Student: What is the target, and how does the starting design sit on it?

The target, a putative bacterial tRNA (cytidine(34)-2'-O)-methyltransferase: MPKVVLVHPLIPPNTGNVARTCAATQTELHLVAPLGFEISDRTVKRAGLDYWIYVNLHVHSCLDSFRLYHQQQGGRWIGFSTKGSKNYSHFQFQDNDWLLFGSETEGLPPDVIAECPATVHIPIAEPGVRSLNLSVSAAIGLFEARRQLGYLN

The starting design, a 74-residue minibinder: MSEREESAELLEELDALVNRAEELHREKGEPFSGSVNRAKNFVNAKKVNPGMIMVEVKRRFIELMKKEIEELEQ

The predicted pose of the binder on its target:
């Protein structure tokens, strides 16, 4: 099943909402520090505390630690970016895919994008809207991958 | 008692309970439960990221591990 990765997330409620989505779907959630916040009862309380015990949570101290972990696990990095080369709904996802999402302000770091064998975007019909909320983007991407792979049945 | 100090004490307790639950599953020749695996990953995440302070989540994991150990020891 695809894994969700948040690289340098900045806003605690967004991470909490992604964690809830990952808990509900039994999806591994990987956080790559530095985070813009301390993970604490206070910072995650808004999204509810009871579901965190259902999150398969992995925290990596930095990008290099995540790279080493990934090398041992295998699978593709699929970068979600507004400048991604393919429409996410036309991209063929695989069970060993890692779905990478960047910070709320900067997106994925350029070196991480360069390491992704594929990048995808979620089309936004209104040109005045530059991006979706991080937790919304993660849910959309995860559920499309799950739909393609038969996890919605 | 500071939230950080309480969090450290709870982490030690949780780590010990996870190890005990893993031992009991091994003795029965069965795979670890989903909750044991999540608790183990949570303990490891805190060890790698000392800024992670989740006192109430740790208490909930401790309750789950104690319940699982009790059931396994029957």
């Amino acid at each position: 099943m695809p894994k969700v990765v948040l690289v340098h997330p900045l806003i605690p409620p967004n991470t909490g909402n992604v964690a809830r989505t990952c808990a509900a779907t039994q999806t591994e959630l990987h956080l790559v520090a530095p985070l813009g916040f301390e993970i604490s009862d206070r910072t995650v309380k808004r999204a509810g505390l009871d579901y965190w015990i259902y999150v398969n949570l992995h925290v990596h101290s930095c990008l290099d630690s995540f790279r080493l972990y990934h090398q041992q696990q295998g699978g593709r990095w699929i970068g979600f970016s507004t400048k991604g080369s393919k429409n996410y709904s036309h991209f063929q996802f695989q069970d060993n895919d890692w779905l990478l999402f960047g910070s709320e302000t900067e997106g994925l770091p350029p070196d991480v994008i360069a390491e992704c064998p594929a990048t995808v975007h979620i089309p936004i019909a209104e040109p005045g809207v530059r991006s979706l909320n991080l937790s919304v983007s993660a849910a959309i991407g995860l559920f499309e991958a799950r739909r393609q792979l038969g996890y919605l049945n | 008692m500071s939230e950080r100090e309480e969090s450290a004490e709870l982490l030690e307790e949780l780590d010990a309970l996870v190890n005990r639950a893993e031992e009991l599953h091994r003795e029965k020749g069965e795979p670890f439960s989903g909750s044991v695996n999540r608790a183990k990953n949570f303990v490891n995440a805190k060890k790698v990221n000392p800024g992670m302070i989740m006192v109430e989540v740790k208490r909930r994991f401790i309750e789950l591990m104690k319940k699982e150990i009790e059931e396994l020891e029957q």

Tutor: All structures and effects here are predicted, and none rests on a binding measurement. The binder's second helix lies along the target from Ile53 to Ser61. The following loop pairs its backbone with target Ile39 and Asp41, while the third helix covers target Trp52 and Ile53 and forms a salt bridge with target Asp50. Each variant is compared with the template, the best design so far.

Student: What would you expect from changing the binder's Lys58 to Leu?

Tutor: Expect stronger binding, probably. Neither side chain keeps up contact with the target, though binder Phe42 now rests on target Leu57. The benefit may be indirect, perhaps through the binder's own packing. This becomes the template.

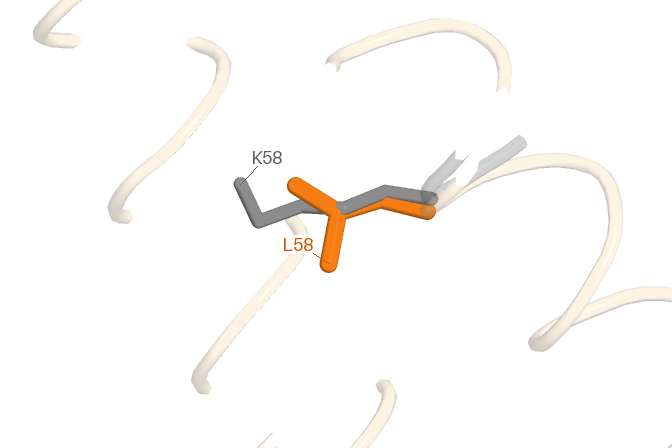
Lys58 to Leu, with the old side chain gray and the new one orange; target residues, blue in these close-ups, are too distant to appear here. Each close-up shows one of several predicted models, with close polar atoms joined by dashes; the description keeps to bonds found in a majority of the models.

Student: Does Arg4 to Tyr do anything to binding at all?

Tutor: Not really, it's predicted to be neutral. In the template the arginine only grazes target Glu38, so little seems lost when tyrosine makes no lasting contact. Arg4 stays.

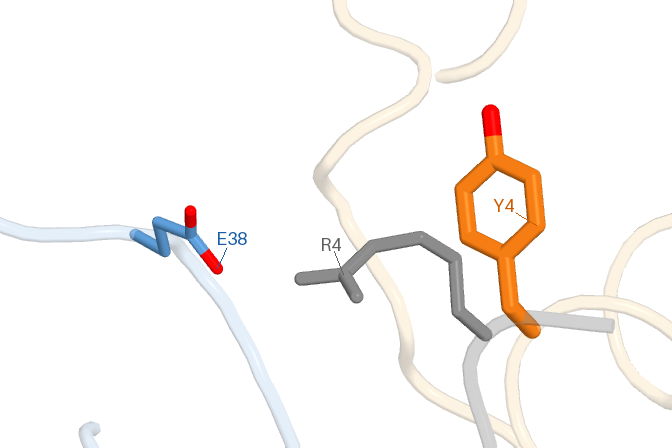
Arg4 to Tyr, beside target Glu38.

Student: Does binding survive Asn41 to Lys intact?

Tutor: No, predicted binding weakens drastically, and the binder has no reliable placement. Asparagine hydrogen-bonds to target Asn56 and lies against target His58. A long, charged lysine probably cannot reproduce that close polar fit.

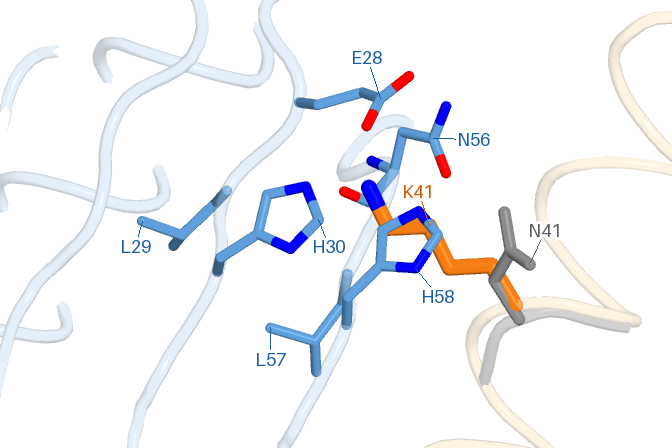
Asn41 to Lys, overlaid on the template's pose, near target Asn56, Leu57 and His58.

Student: What would you expect from Arg4 to Leu with Val48 to Glu?

Tutor: Expect roughly unchanged binding. Leucine gives up the faint touch on target Glu38. Valine sits against target His60 and Ser61, whereas glutamate hydrogen-bonds to that serine, backbone included. Binder Asn49 also gains a bond to the backbone of target Val59. New hydrogen bonds may earn little when water is an equally good partner, and the template stands.

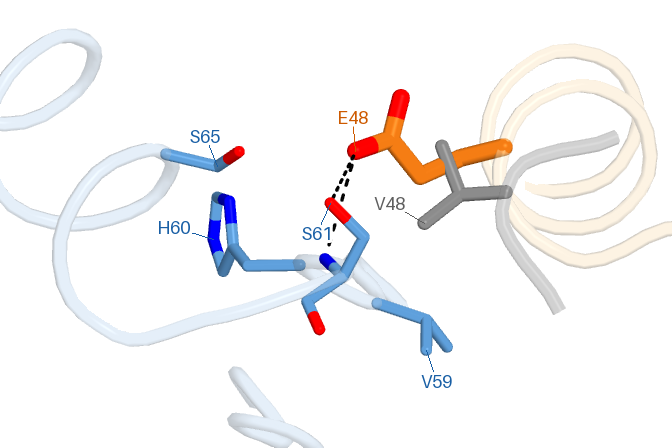
Val48 to Glu, among target Val59, His60, Ser61 and Ser65.

Student: Do Asn41 to Ile and Val57 to Ile together affect binding?

Tutor: Yes, they are predicted to weaken it severely, leaving the binding position uncertain. Isoleucine's side chain cannot make the hydrogen bond to target Asn56, which I suspect matters most. But enlarging Val57, which lies against target Trp52, could contribute.

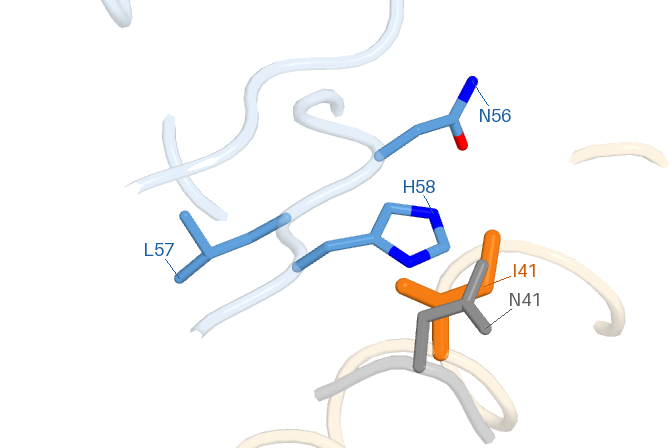
Asn41 to Ile, near target Asn56, Leu57 and His58.

Student: Does binding come through Met52 to Val plus Val55 to Arg intact?

Tutor: No, it weakens in the prediction. Methionine reaches target Ile39 and Leu57, and valine reaches only Ile39. Arginine keeps the backbone hydrogen bond to target Asp41 and adds a salt bridge with it. The lost hydrophobic cover may outweigh that gain, though either change could be responsible.

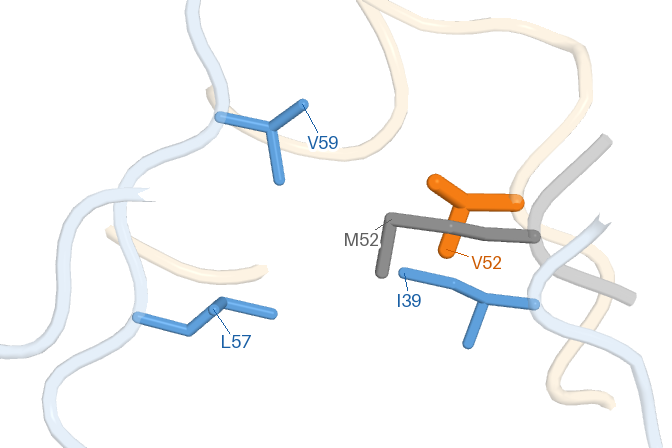
Met52 to Val, with target Ile39, Leu57 and Val59.

Student: What would you expect from Val48 to Ala?

Tutor: Expect about the same binding. Alanine trades valine's contact with target His60 and Ser61 for a light brush with Val59 and Ser61, suggesting that this position bears little load. Val48 stays.

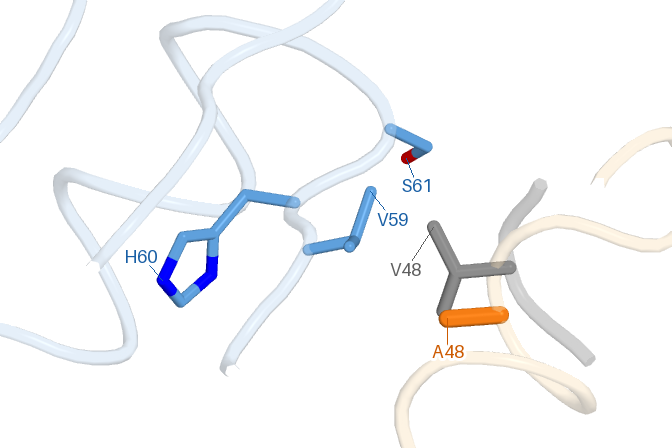
Val48 to Ala, beside target Val59, His60 and Ser61.

Student: Does Arg38 to Val with Met52 to Leu make any difference?

Tutor: Yes, computed binding is far weaker, with no dependable arrangement on the target. Arginine stretches along target Tyr54, Val55 and Asn56 and hydrogen-bonds to the backbone of target Ile53. Valine has neither that reach nor a side-chain donor. Branched leucine may also fit less well than methionine against target Ile39 and Leu57.

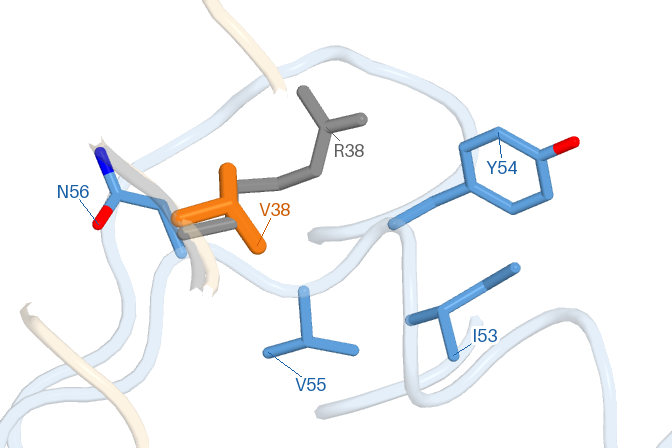
Arg38 to Val, overlaid on the template's pose, by target Ile53, Tyr54, Val55 and Asn56.

Student: Does binding survive Arg38 to Glu with Asn41 to Asp?

Tutor: No, it is predicted to fall sharply, and the placement becomes unreliable. Both original side chains can donate hydrogen bonds, and their partners are the backbone of target Ile53 and target Asn56. Carboxylates only accept them, and are costly to bury, which could explain the loss.

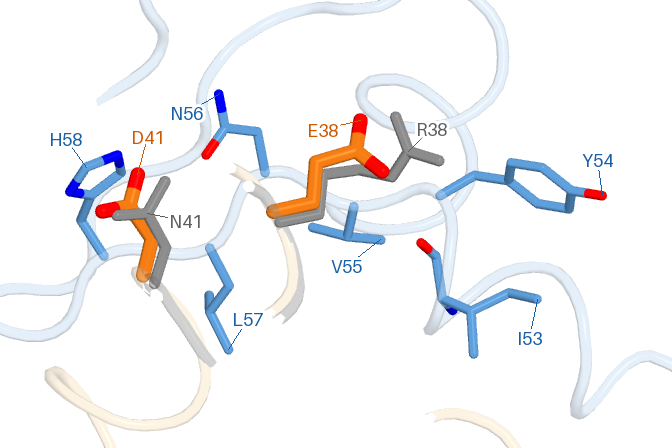
Arg38 to Glu and Asn41 to Asp, overlaid on the template's pose, along target Ile53 through His58.

Student: What would you expect from Val48 to Tyr with Met52 to Trp?

Tutor: Expect weaker binding, likely. Tyrosine adds contact with target Val59 and a hydrogen bond to the backbone of target Ser61. Tryptophan keeps target Ile39 and picks up Glu38 and Val59, but loses Leu57. The rings may fit awkwardly despite touching more, although the contacts don't settle it.

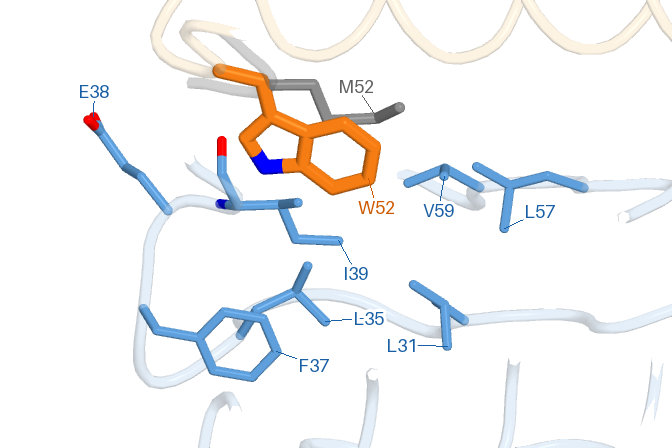
Met52 to Trp, with target residues including Glu38, Ile39, Leu57 and Val59.

Student: Does Phe61 to Thr do anything to binding?

Tutor: Yes, it weakens modelled binding. The phenyl ring rests on target Ile53, which the small, polar threonine hardly reaches. That exposed hydrophobic side chain apparently benefits from being covered.

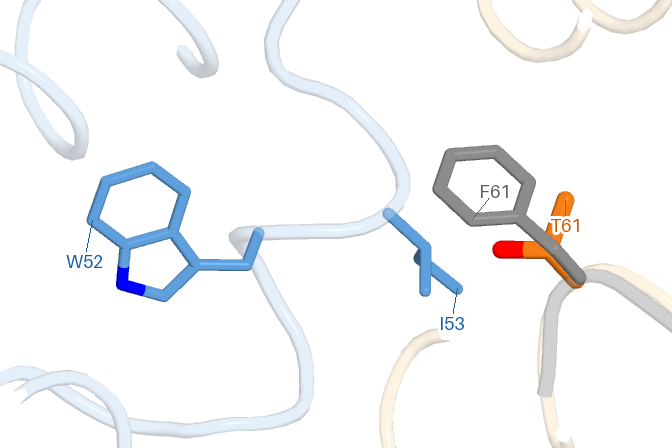
Phe61 to Thr, near target Trp52 and Ile53.

Student: Does binding survive Asn49 to Glu with Val55 to Ile intact?

Tutor: Yes, and it is predicted to improve. Asparagine lies against target Val59, while glutamate only skims Val59 and Ala33. Isoleucine keeps valine's backbone hydrogen bond to target Asp41. These contacts don't explain the gain, but both changes enter the template.

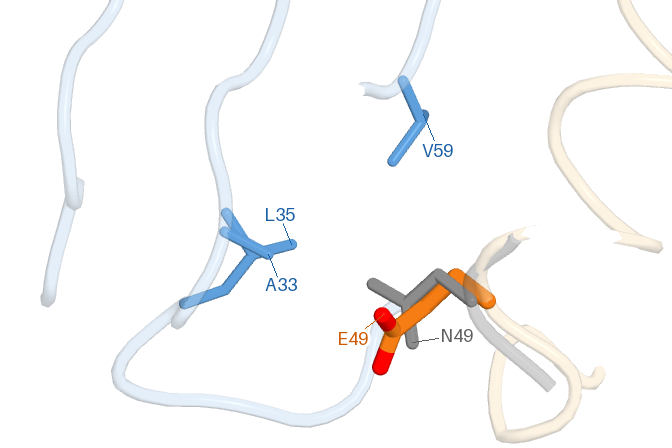
Asn49 to Glu, near target Ala33, Leu35 and Val59.

Student: What would you expect from Lys46 to Leu with Met54 to Phe?

Tutor: Expect much stronger binding, probably. Position 46 has no persistent target contact either way. Phenylalanine retains methionine's contacts with target Ile39, Ser40 and Trp52 and extends to Asp41 and Val44. Binder Met52 also meets target Val59, and binder Glu56 meets target Leu49, though it comes close to the like-charged Asp41. A rigid ring filling this largely hydrophobic pocket is the plausible cause, but Leu46 may help too. Both are carried forward.

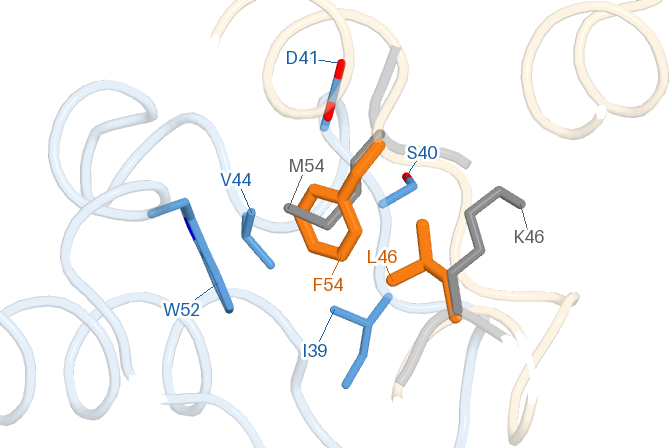
Met54 to Phe, from the variant that also has Lys46 to Leu, among target Ile39, Ser40, Asp41, Val44 and Trp52.

Student: Do Arg38 to Met and Asn41 to Ile alter binding?

Tutor: Yes, they greatly weaken it in the prediction. Methionine still lies along target Tyr54, Val55 and Asn56, and isoleucine touches target Asn56 and Leu57. But the hydrogen bonds from both positions vanish, as does the salt bridge from binder Arg60 to target Asp50. Hydrophobic contact seems a poor substitute here.

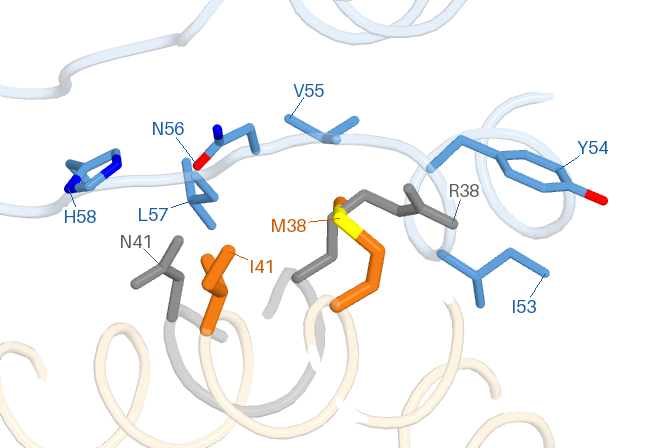
Arg38 to Met and Asn41 to Ile, along target Ile53 through His58.

Student: Does binding withstand Ala45 to Lys with Ile53 to Met?

Tutor: No, predicted binding drops steeply, and no trustworthy pose emerges. Alanine nestles against target Leu57 and Val59, where lysine would probably be crowded. Binder Ile53 bonds to target Ile39 and Asp41 through its backbone. Methionine could do that too, but might shape the loop differently.

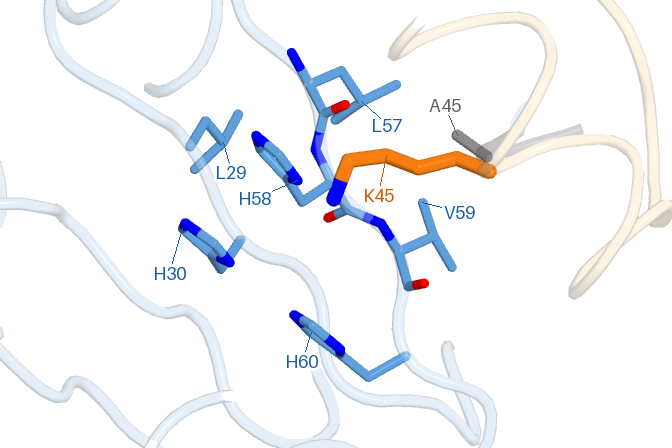
Ala45 to Lys, overlaid on the template's pose, with target residues including Leu57, His58 and Val59.

Student: What would you expect from Glu49 to Arg with Phe54 to Val?

Tutor: Expect weaker binding, likely. Arginine makes firmer contact than glutamate with target Leu35 and Val59, and forms a salt bridge with target Glu38, while binder Arg4 loses its own. Valine keeps target Ile39 and Ser40 but withdraws from Asp41, Val44 and Trp52. An underfilled pocket is the likelier explanation.

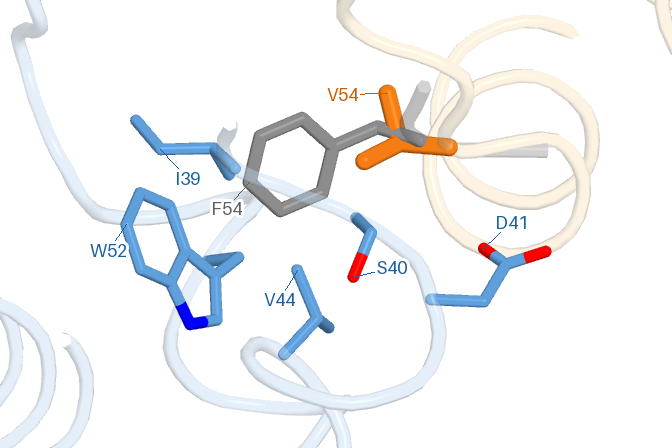
Phe54 to Val, among target Ile39, Ser40, Asp41, Val44 and Trp52.

Student: Does Met52 to Phe with Phe61 to Tyr do anything to binding?

Tutor: Yes, it is computed to weaken it. Phenylalanine adds target Leu35 to methionine's contacts with Ile39 and Val59. Tyrosine stays on target Ile53 and hydrogen-bonds to its backbone. Those additions don't account for the decline, though methionine's flexibility may matter.

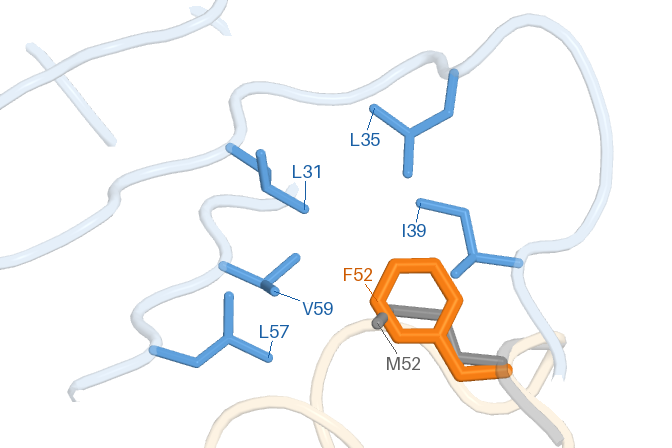
Met52 to Phe, with target Leu31, Leu35, Ile39, Leu57 and Val59.

Student: Which design comes out best overall?

Tutor: The template carrying Lys58 to Leu, Asn49 to Glu, Val55 to Ile, Lys46 to Leu and Met54 to Phe. Its interface is modelled with confidence, and it is predicted to bind far better than the start.

Its sequence: MSEREESAELLEELDALVNRAEELHREKGEPFSGSVNRAKNFVNALKVEPGMIFIEVLRRFIELMKKEIEELEQ

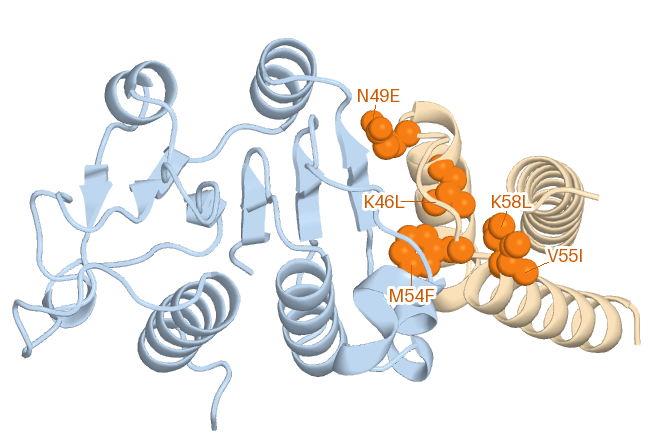
The final complex, with the target pale blue, the binder pale orange and the side chains that differ from the start as orange spheres.

Student: So what does this target want from a binder?

Tutor: The predictions favor hydrogen-bonding side chains on the binder's second helix: Arg38 for the backbone of target Ile53, and Asn41 for target Asn56. Every variant replacing either fares far worse, although only Asn41 is ever changed alone. Nearby, a small Ala45 appears to suit target Leu57 and Val59.

They also favor a loop whose backbone pairs with target Ile39 and Asp41, with flexible Met52 beside it and aromatic Phe54 filling the pocket by target Val44 and Trp52. On the third helix, the best design keeps Val57 against target Trp52, Arg60 paired with target Asp50, and Phe61 over target Ile53.

Binder positions 4 and 48 tolerate some variety. The predictions argue against shrinking Phe61 and, from paired changes, against shrinking Phe54, crowding position 45 or replacing Met52. Extra salt bridges and hydrogen bonds do not reliably improve predicted binding, so avoid trading a close hydrophobic fit for them.